The target was the bacterial toxin RelG.

Target sequence: MAWRAELSPRALKQLSKLDKPTARRIIDYLRETASGEDPRSRGKGLTGNLAGLWRYRVGNYRIIASIEDDELLILAINIDHRSRIYR

Starting antibody Fv, numbered sequentially along each chain: VH: QVQLQQSGPRLVRPSQTLSLTCAISGDSLNKRGVSWSWIRQSPSRGLEWLGRTYLRYFRVDDYAVSVKSRITVNPDTSRNQFTLQLNSVTPEDTALYYCARGFRSDLTPHNVFDYWGQGTLVTVSS VL: QSALTQPASVSGSPGQSITISCTGTSSDFDFDGSVSWYQQHPDKAPKVLLYEVSKRASGVSSRFSGSKSGNTASLTISGLQAEDQADYHCSSSENLIIDVFGGGTKLTVL

All structures and outcomes here were computed rather than measured, with the effect of each change inferred from the predicted interface.

## Mutant 1: light Ile97

With light p.Ile97Gln, the binder was predicted to hold the target far less firmly. Ile97, in CDR-L3, had rested against target Leu12 and Ser16, whereas the glutamine mutant could not be placed reliably. A polar amide was probably a poor partner for that leucine, and the starting design remained the parent sequence.

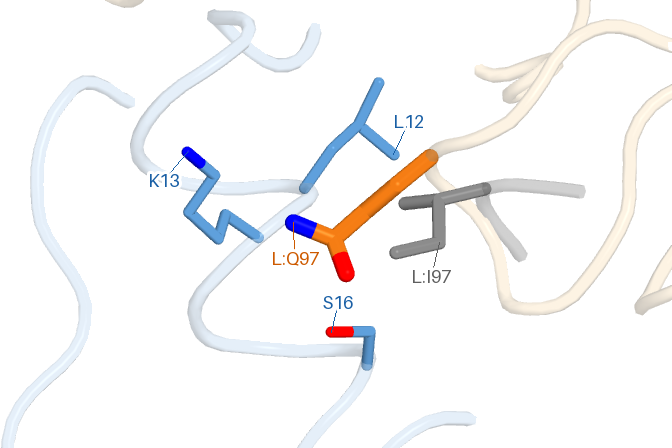
Light p.Ile97Gln, with the old side chain in gray, the new one in orange, and target Leu12, Lys13 and Ser16 in blue. These views use one predicted model apiece and draw its polar contacts as dashes; a bond that most other predictions lack is treated as absent in the text.

## Mutant 2: light Asp28

Light p.Asp28Pro appeared to have essentially no effect on predicted binding. The CDR-L1 aspartate had formed a salt bridge with target Lys20, while proline made no persistent contact. That ion pair seemed dispensable, but the change was not kept.

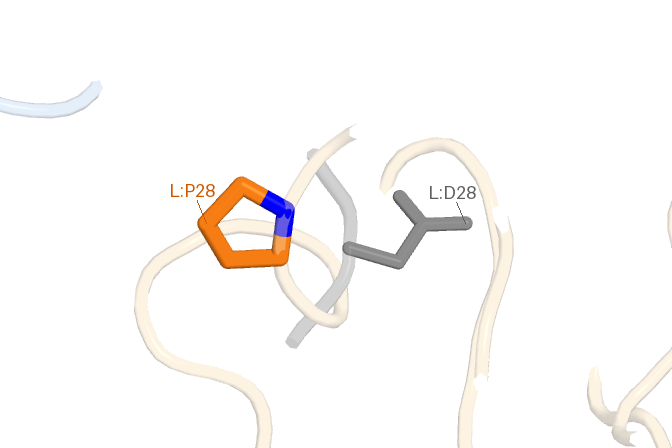
Light p.Asp28Pro, with the old binder superposed on the new pose and no target residue near enough to draw.

## Mutant 3: heavy Arg104

The heavy p.Arg104Leu mutant was expected to bind far less avidly than the parent sequence. Arg104, in CDR-H3, had lain against target Leu12, and leucine left the binding orientation uncertain. Hydrophobicity alone was apparently insufficient, suggesting a need for arginine's reach or its hydrogen-bonding head.

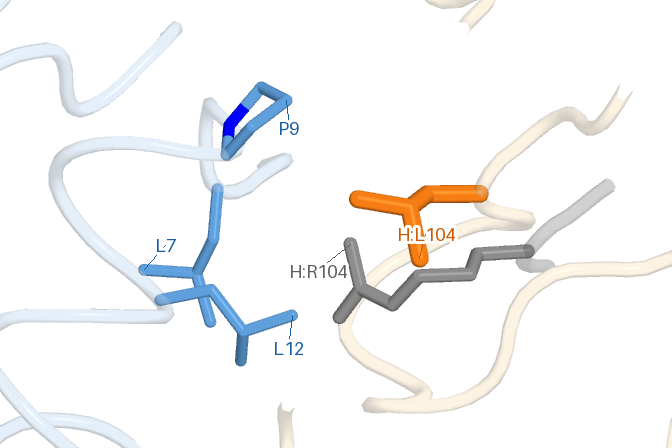
Heavy p.Arg104Leu with target Leu7, Pro9 and Leu12.

## Mutant 4: heavy Asp106

Heavy p.Asp106Gly made the antibody a better binder in the prediction, and this mutant became the parent sequence. The CDR-H3 aspartate had only grazed target Arg4, Ala5 and Glu6. Glycine brushed Ala5, Glu6 and Leu7 on the same strand, while heavy Phe58 lost its contact with target Arg10. Removing a carboxylate near Glu6 may have relieved repulsion, or glycine may have let the loop settle closer to the strand.

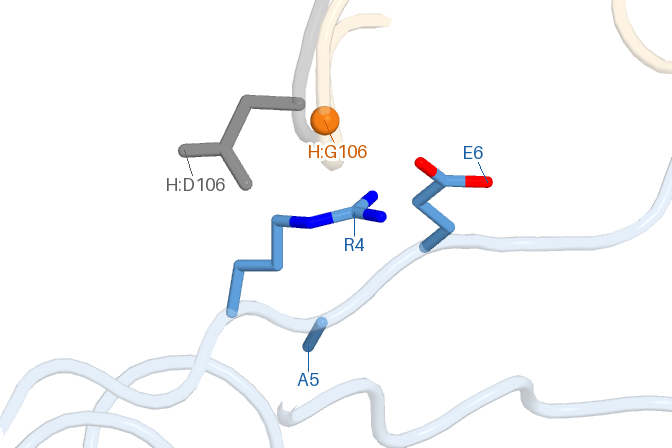
Heavy p.Asp106Gly beside target Arg4, Ala5 and Glu6.

## Mutant 5: heavy Gly33

With heavy p.Gly33Arg, the modelled binder held the target more firmly, and the change was carried forward alongside heavy Gly106. Glycine had made no lasting contact from CDR-H1. Arginine formed salt bridges with target Glu6 and Glu71 and leaned on Leu75, which plausibly outweighed its proximity to the positive Arg4. It also took over from heavy Arg32, which had previously sat by Arg4 and Glu6.

Elsewhere, heavy Tyr57 met target Leu75, light Ser27 gained a backbone hydrogen bond to target Lys20, and light Asp32 met target Arg31, while light Phe31 left target Ala23.

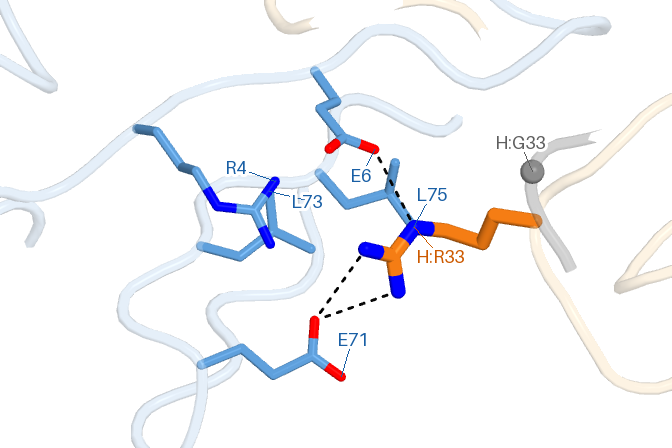
Heavy p.Gly33Arg among target Arg4, Glu6, Glu71, Leu73 and Leu75.

## Mutant 6: heavy Leu29

Heavy p.Leu29Ile appeared to impair predicted binding severely. Neither isomer engaged the target consistently from this CDR-H1 position. Heavy Arg32 gained a salt bridge to target Glu71, heavy Arg33 settled against target Glu6, and light Asp32 lost its packing against target Arg31. These shifts did not explain so large a loss, though branching nearer the backbone might have disturbed the loop.

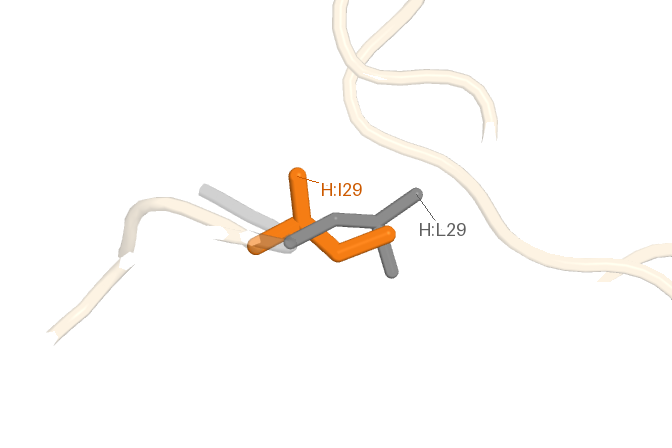
Heavy p.Leu29Ile, with no target residue close enough to show.

## Mutant 7: heavy Pro109

The heavy p.Pro109Ile mutant was predicted to bind less avidly than the parent sequence. Proline in CDR-H3 had only skimmed target Leu12, and isoleucine made fuller contact. Light Phe31 regained target Ala23, but light Asp32 lost both its packing and its salt bridge with target Arg31. Proline's restraint on the loop may have mattered more than the added hydrophobic surface.

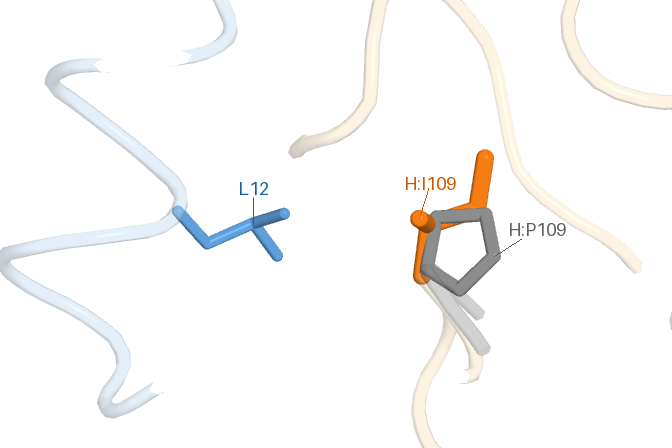
Heavy p.Pro109Ile next to target Leu12.

## Mutant 8: light Asp30

Light p.Asp30Gly made the antibody a worse binder in the model. This CDR-L1 aspartate had formed salt bridges with target Lys20 and Arg24, plus a backbone hydrogen bond to Arg24. Glycine kept none of these, and light Ser27 also let go of Lys20, although light Ile97 picked up target Lys13. An acid seemed more useful here than at light position 28, perhaps because it also reached Arg24.

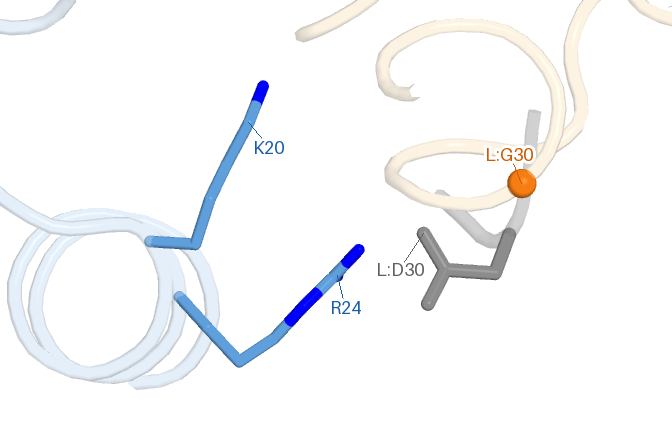
Light p.Asp30Gly with target Lys20 and Arg24.

## Mutant 9: light Ser93

With light p.Ser93Thr, the binder's computed hold on the target weakened. Neither CDR-L3 residue made a stable target contact, yet packing was lost between light Phe31 and target Lys20, and between light Asp32 and target Arg31. The extra methyl group may have acted indirectly by nudging CDR-L1.

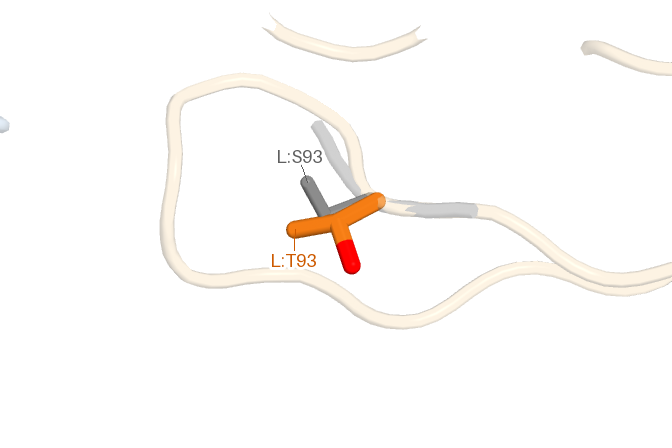
Light p.Ser93Thr, with no target residue within drawing range.

## Mutant 10: heavy Tyr57

Heavy p.Tyr57Phe appeared to leave predicted binding about the same, and tyrosine was retained. The CDR-H2 tyrosine had rested on target Leu75, which phenylalanine only brushed. Neither the hydroxyl nor the closer fit seemed to contribute much.

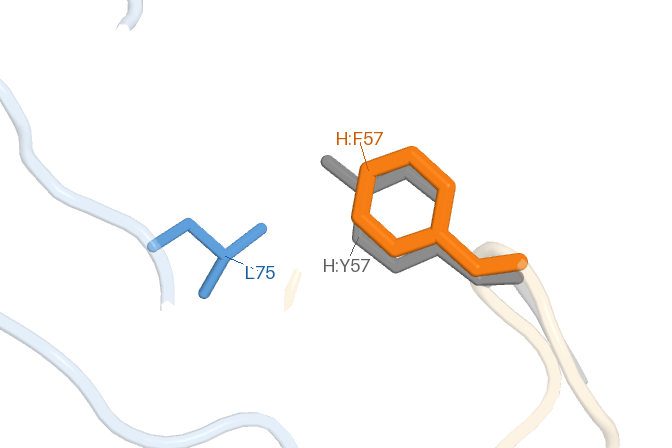
Heavy p.Tyr57Phe beside target Leu75.

## Mutant 11: light Leu96

The light p.Leu96Ser mutant was expected to bind much less avidly than the parent sequence. From CDR-L3, leucine had covered target Leu12, Leu15 and Ser16 on one helical face, whereas serine reached only Ser16. CDR-L1 contacts with target Lys20 and Arg31 also fell away, while heavy Tyr57 gained a hydrogen bond to target Glu68. The small polar side chain probably left the target's leucines poorly covered.

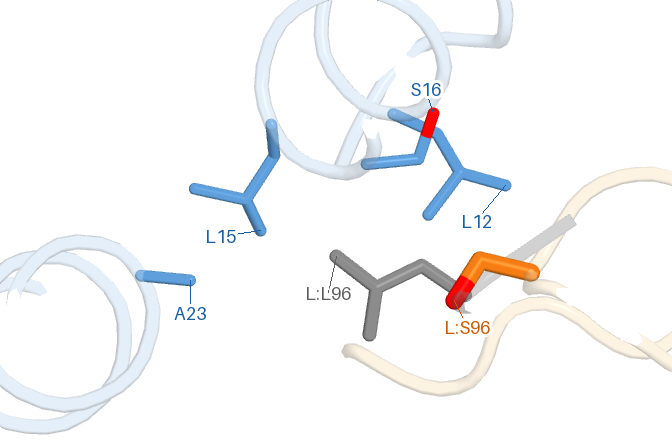
Light p.Leu96Ser with target Leu12, Leu15, Ser16 and Ala23.

## Mutant 12: light Leu96 again

Light p.Leu96Val made the antibody bind worse in the prediction, though the loss was smaller than with serine. Valine preserved the contacts with target Leu12 and Ser16 but missed Leu15. Among other shifts, light Phe31 traded target Lys20 and Arg24 for Ala23. Together, the two mutants suggested that this site needed both hydrophobic character and leucine's length.

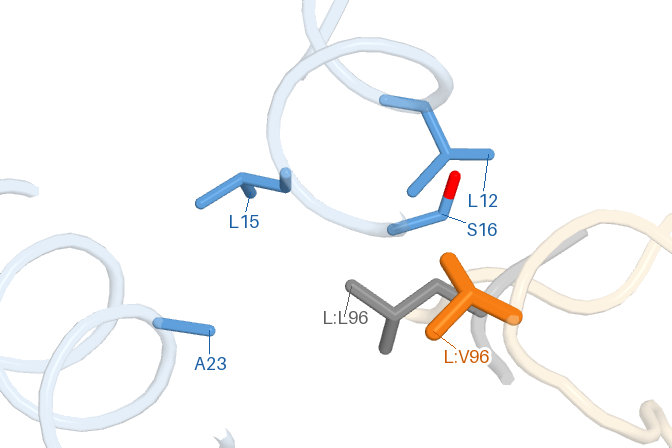
Light p.Leu96Val with target Leu12, Leu15, Ser16 and Ala23.

## Mutant 13: heavy Arg33

With heavy p.Arg33Lys, the binder was predicted to hold the target less firmly. Lysine kept the salt bridge to target Glu6 and remained near Arg4, but lost Glu71 and Leu75. Heavy Arg104 meanwhile gained contact with target Leu7. Arginine's longer side chain and broad guanidinium group probably spanned this patch in a way that lysine's amine could not.

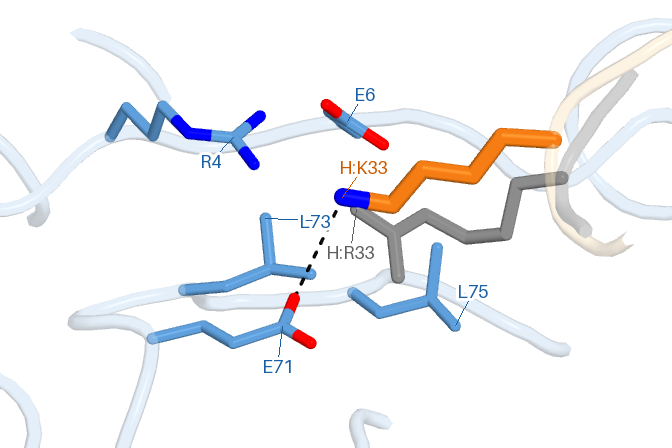
Heavy p.Arg33Lys among target Arg4, Glu6, Glu71, Leu73 and Leu75.

## Mutant 14: heavy Leu107

Heavy p.Leu107Trp appeared to impair modelled binding greatly. The CDR-H3 leucine had nestled between the target's strand (Ala5, Glu6 and Leu7) and helix (Ile27, Leu30 and Arg31). Tryptophan retained Ala5 and the helix but lost Glu6 and Leu7, and the salt bridge from light Asp30 to target Lys20 also broke. The indole was probably too bulky to sit properly in this pocket.

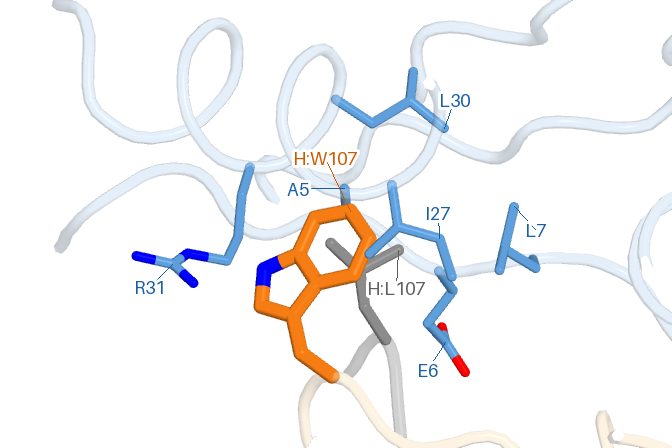
Heavy p.Leu107Trp with target Ala5, Glu6, Leu7, Ile27, Leu30 and Arg31.

## Mutant 15: heavy Val60

The heavy p.Val60Thr mutant was computed to bind far less avidly than the parent sequence. Both CDR-H2 residues lay against target Pro9 and Arg10, so the local contacts did not account for the drop. Farther away, heavy Arg32 paired with target Glu68 and Asp70, while CDR-L1 lost packing against target Lys20 and Arg31. One possible cost was burying a hydroxyl where a methyl group had been.

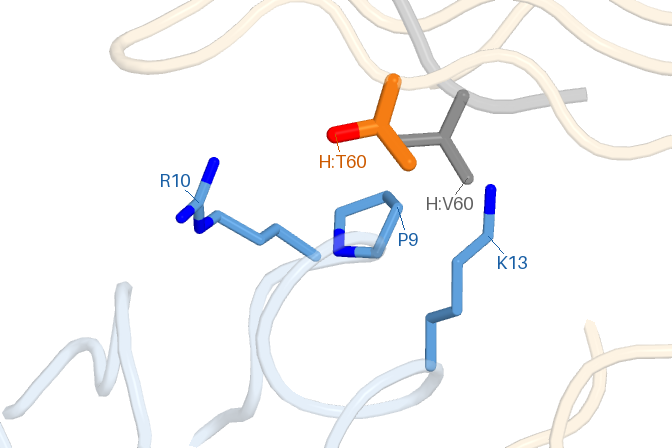
Heavy p.Val60Thr beside target Pro9, Arg10 and Lys13.

## Mutant 16: heavy Gly106

Heavy p.Gly106Lys made the antibody a much worse binder in the prediction. Glycine had lightly touched target Ala5, Glu6 and Leu7, whereas lysine grazed only Ala5. Among other rearrangements, light Asp30 and Phe31 lost target Lys20. Because glycine outperformed both an acid and a base, its small size or backbone freedom was a likelier explanation than charge alone.

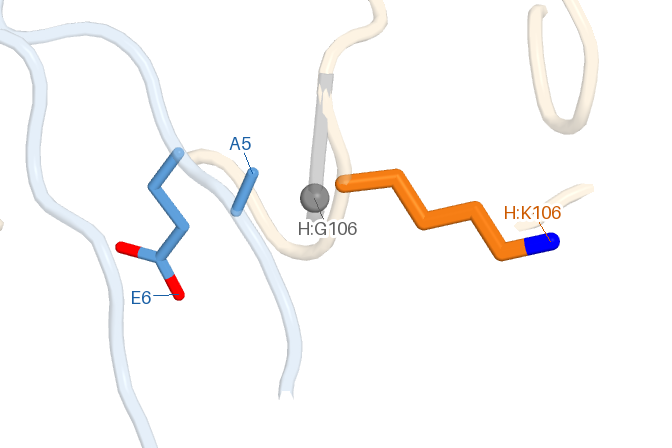
Heavy p.Gly106Lys next to target Ala5 and Glu6.

## Mutant 17: heavy Phe58

With heavy p.Phe58Gly, the binder was predicted to hold the target more firmly, and the change was kept. In the parent sequence, this CDR-H2 ring again lay against target Arg10, while glycine made no sustained contact. Heavy Arg32 gained salt bridges to target Glu68 and Glu71, and heavy Arg33 pressed against target Glu6, although light Asp32 lost its packing with target Arg31. Removing the ring may have let CDR-H1 settle better onto the acidic patch.

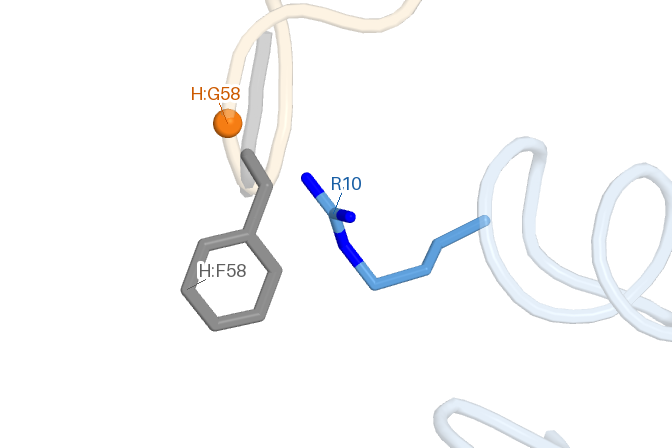
Heavy p.Phe58Gly with target Arg10.

## The resulting design

The best design carried heavy p.Gly33Arg + p.Phe58Gly + p.Asp106Gly with an unchanged light chain. It was predicted to bind far better than the starting antibody, and its interface was modelled with confidence.

Final sequence: VH: QVQLQQSGPRLVRPSQTLSLTCAISGDSLNKRRVSWSWIRQSPSRGLEWLGRTYLRYGRVDDYAVSVKSRITVNPDTSRNQFTLQLNSVTPEDTALYYCARGFRSGLTPHNVFDYWGQGTLVTVSS VL: QSALTQPASVSGSPGQSITISCTGTSSDFDFDGSVSWYQQHPDKAPKVLLYEVSKRASGVSSRFSGSKSGNTASLTISGLQAEDQADYHCSSSENLIIDVFGGGTKLTVL

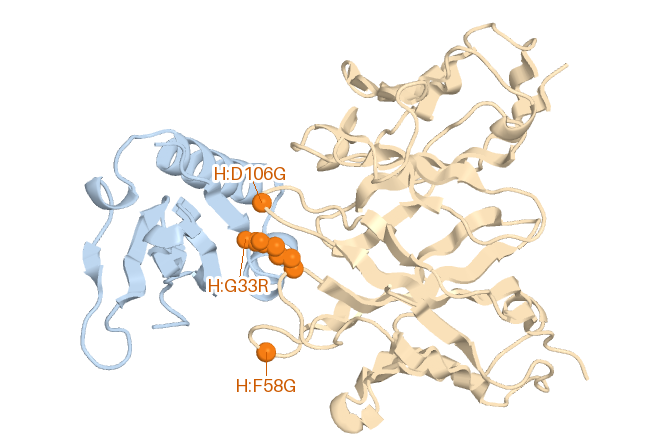
The whole final complex, with the target in pale blue, the binder in pale orange and side chains that differ from the start as orange spheres.

## What the predictions favored against RelG

The predictions favored closely fitted aliphatic side chains at the core: heavy Leu107 between the target's strand and helix, light Leu96 and Ile97 around target Leu12, and heavy Val60 on target Pro9. Along the strand they favored heavy Gly106 and Arg104, both hydrogen-bonded to the backbone of target Leu7 in the final model.

Around that core, they preferred complementary charge. Heavy Arg33 paired with target Glu6, and heavy Arg32, itself never varied, paired with Glu68 and Glu71. Light Asp30 was preferred to glycine near target Lys20 and Arg24, although its salt bridges were not among the final contacts. Heavy position 58 did better without its ring, while light 28 and heavy 57 tolerated the changes tried.

The changes to avoid were polar replacements in the hydrophobic core, a shorter side chain at light 96, extra bulk at heavy 106 or 107, and loss of arginine at heavy 33 or 104. The predictions also favored keeping heavy Leu29, heavy Pro109 and light Ser93, which may have mattered mainly by shaping the binding loops.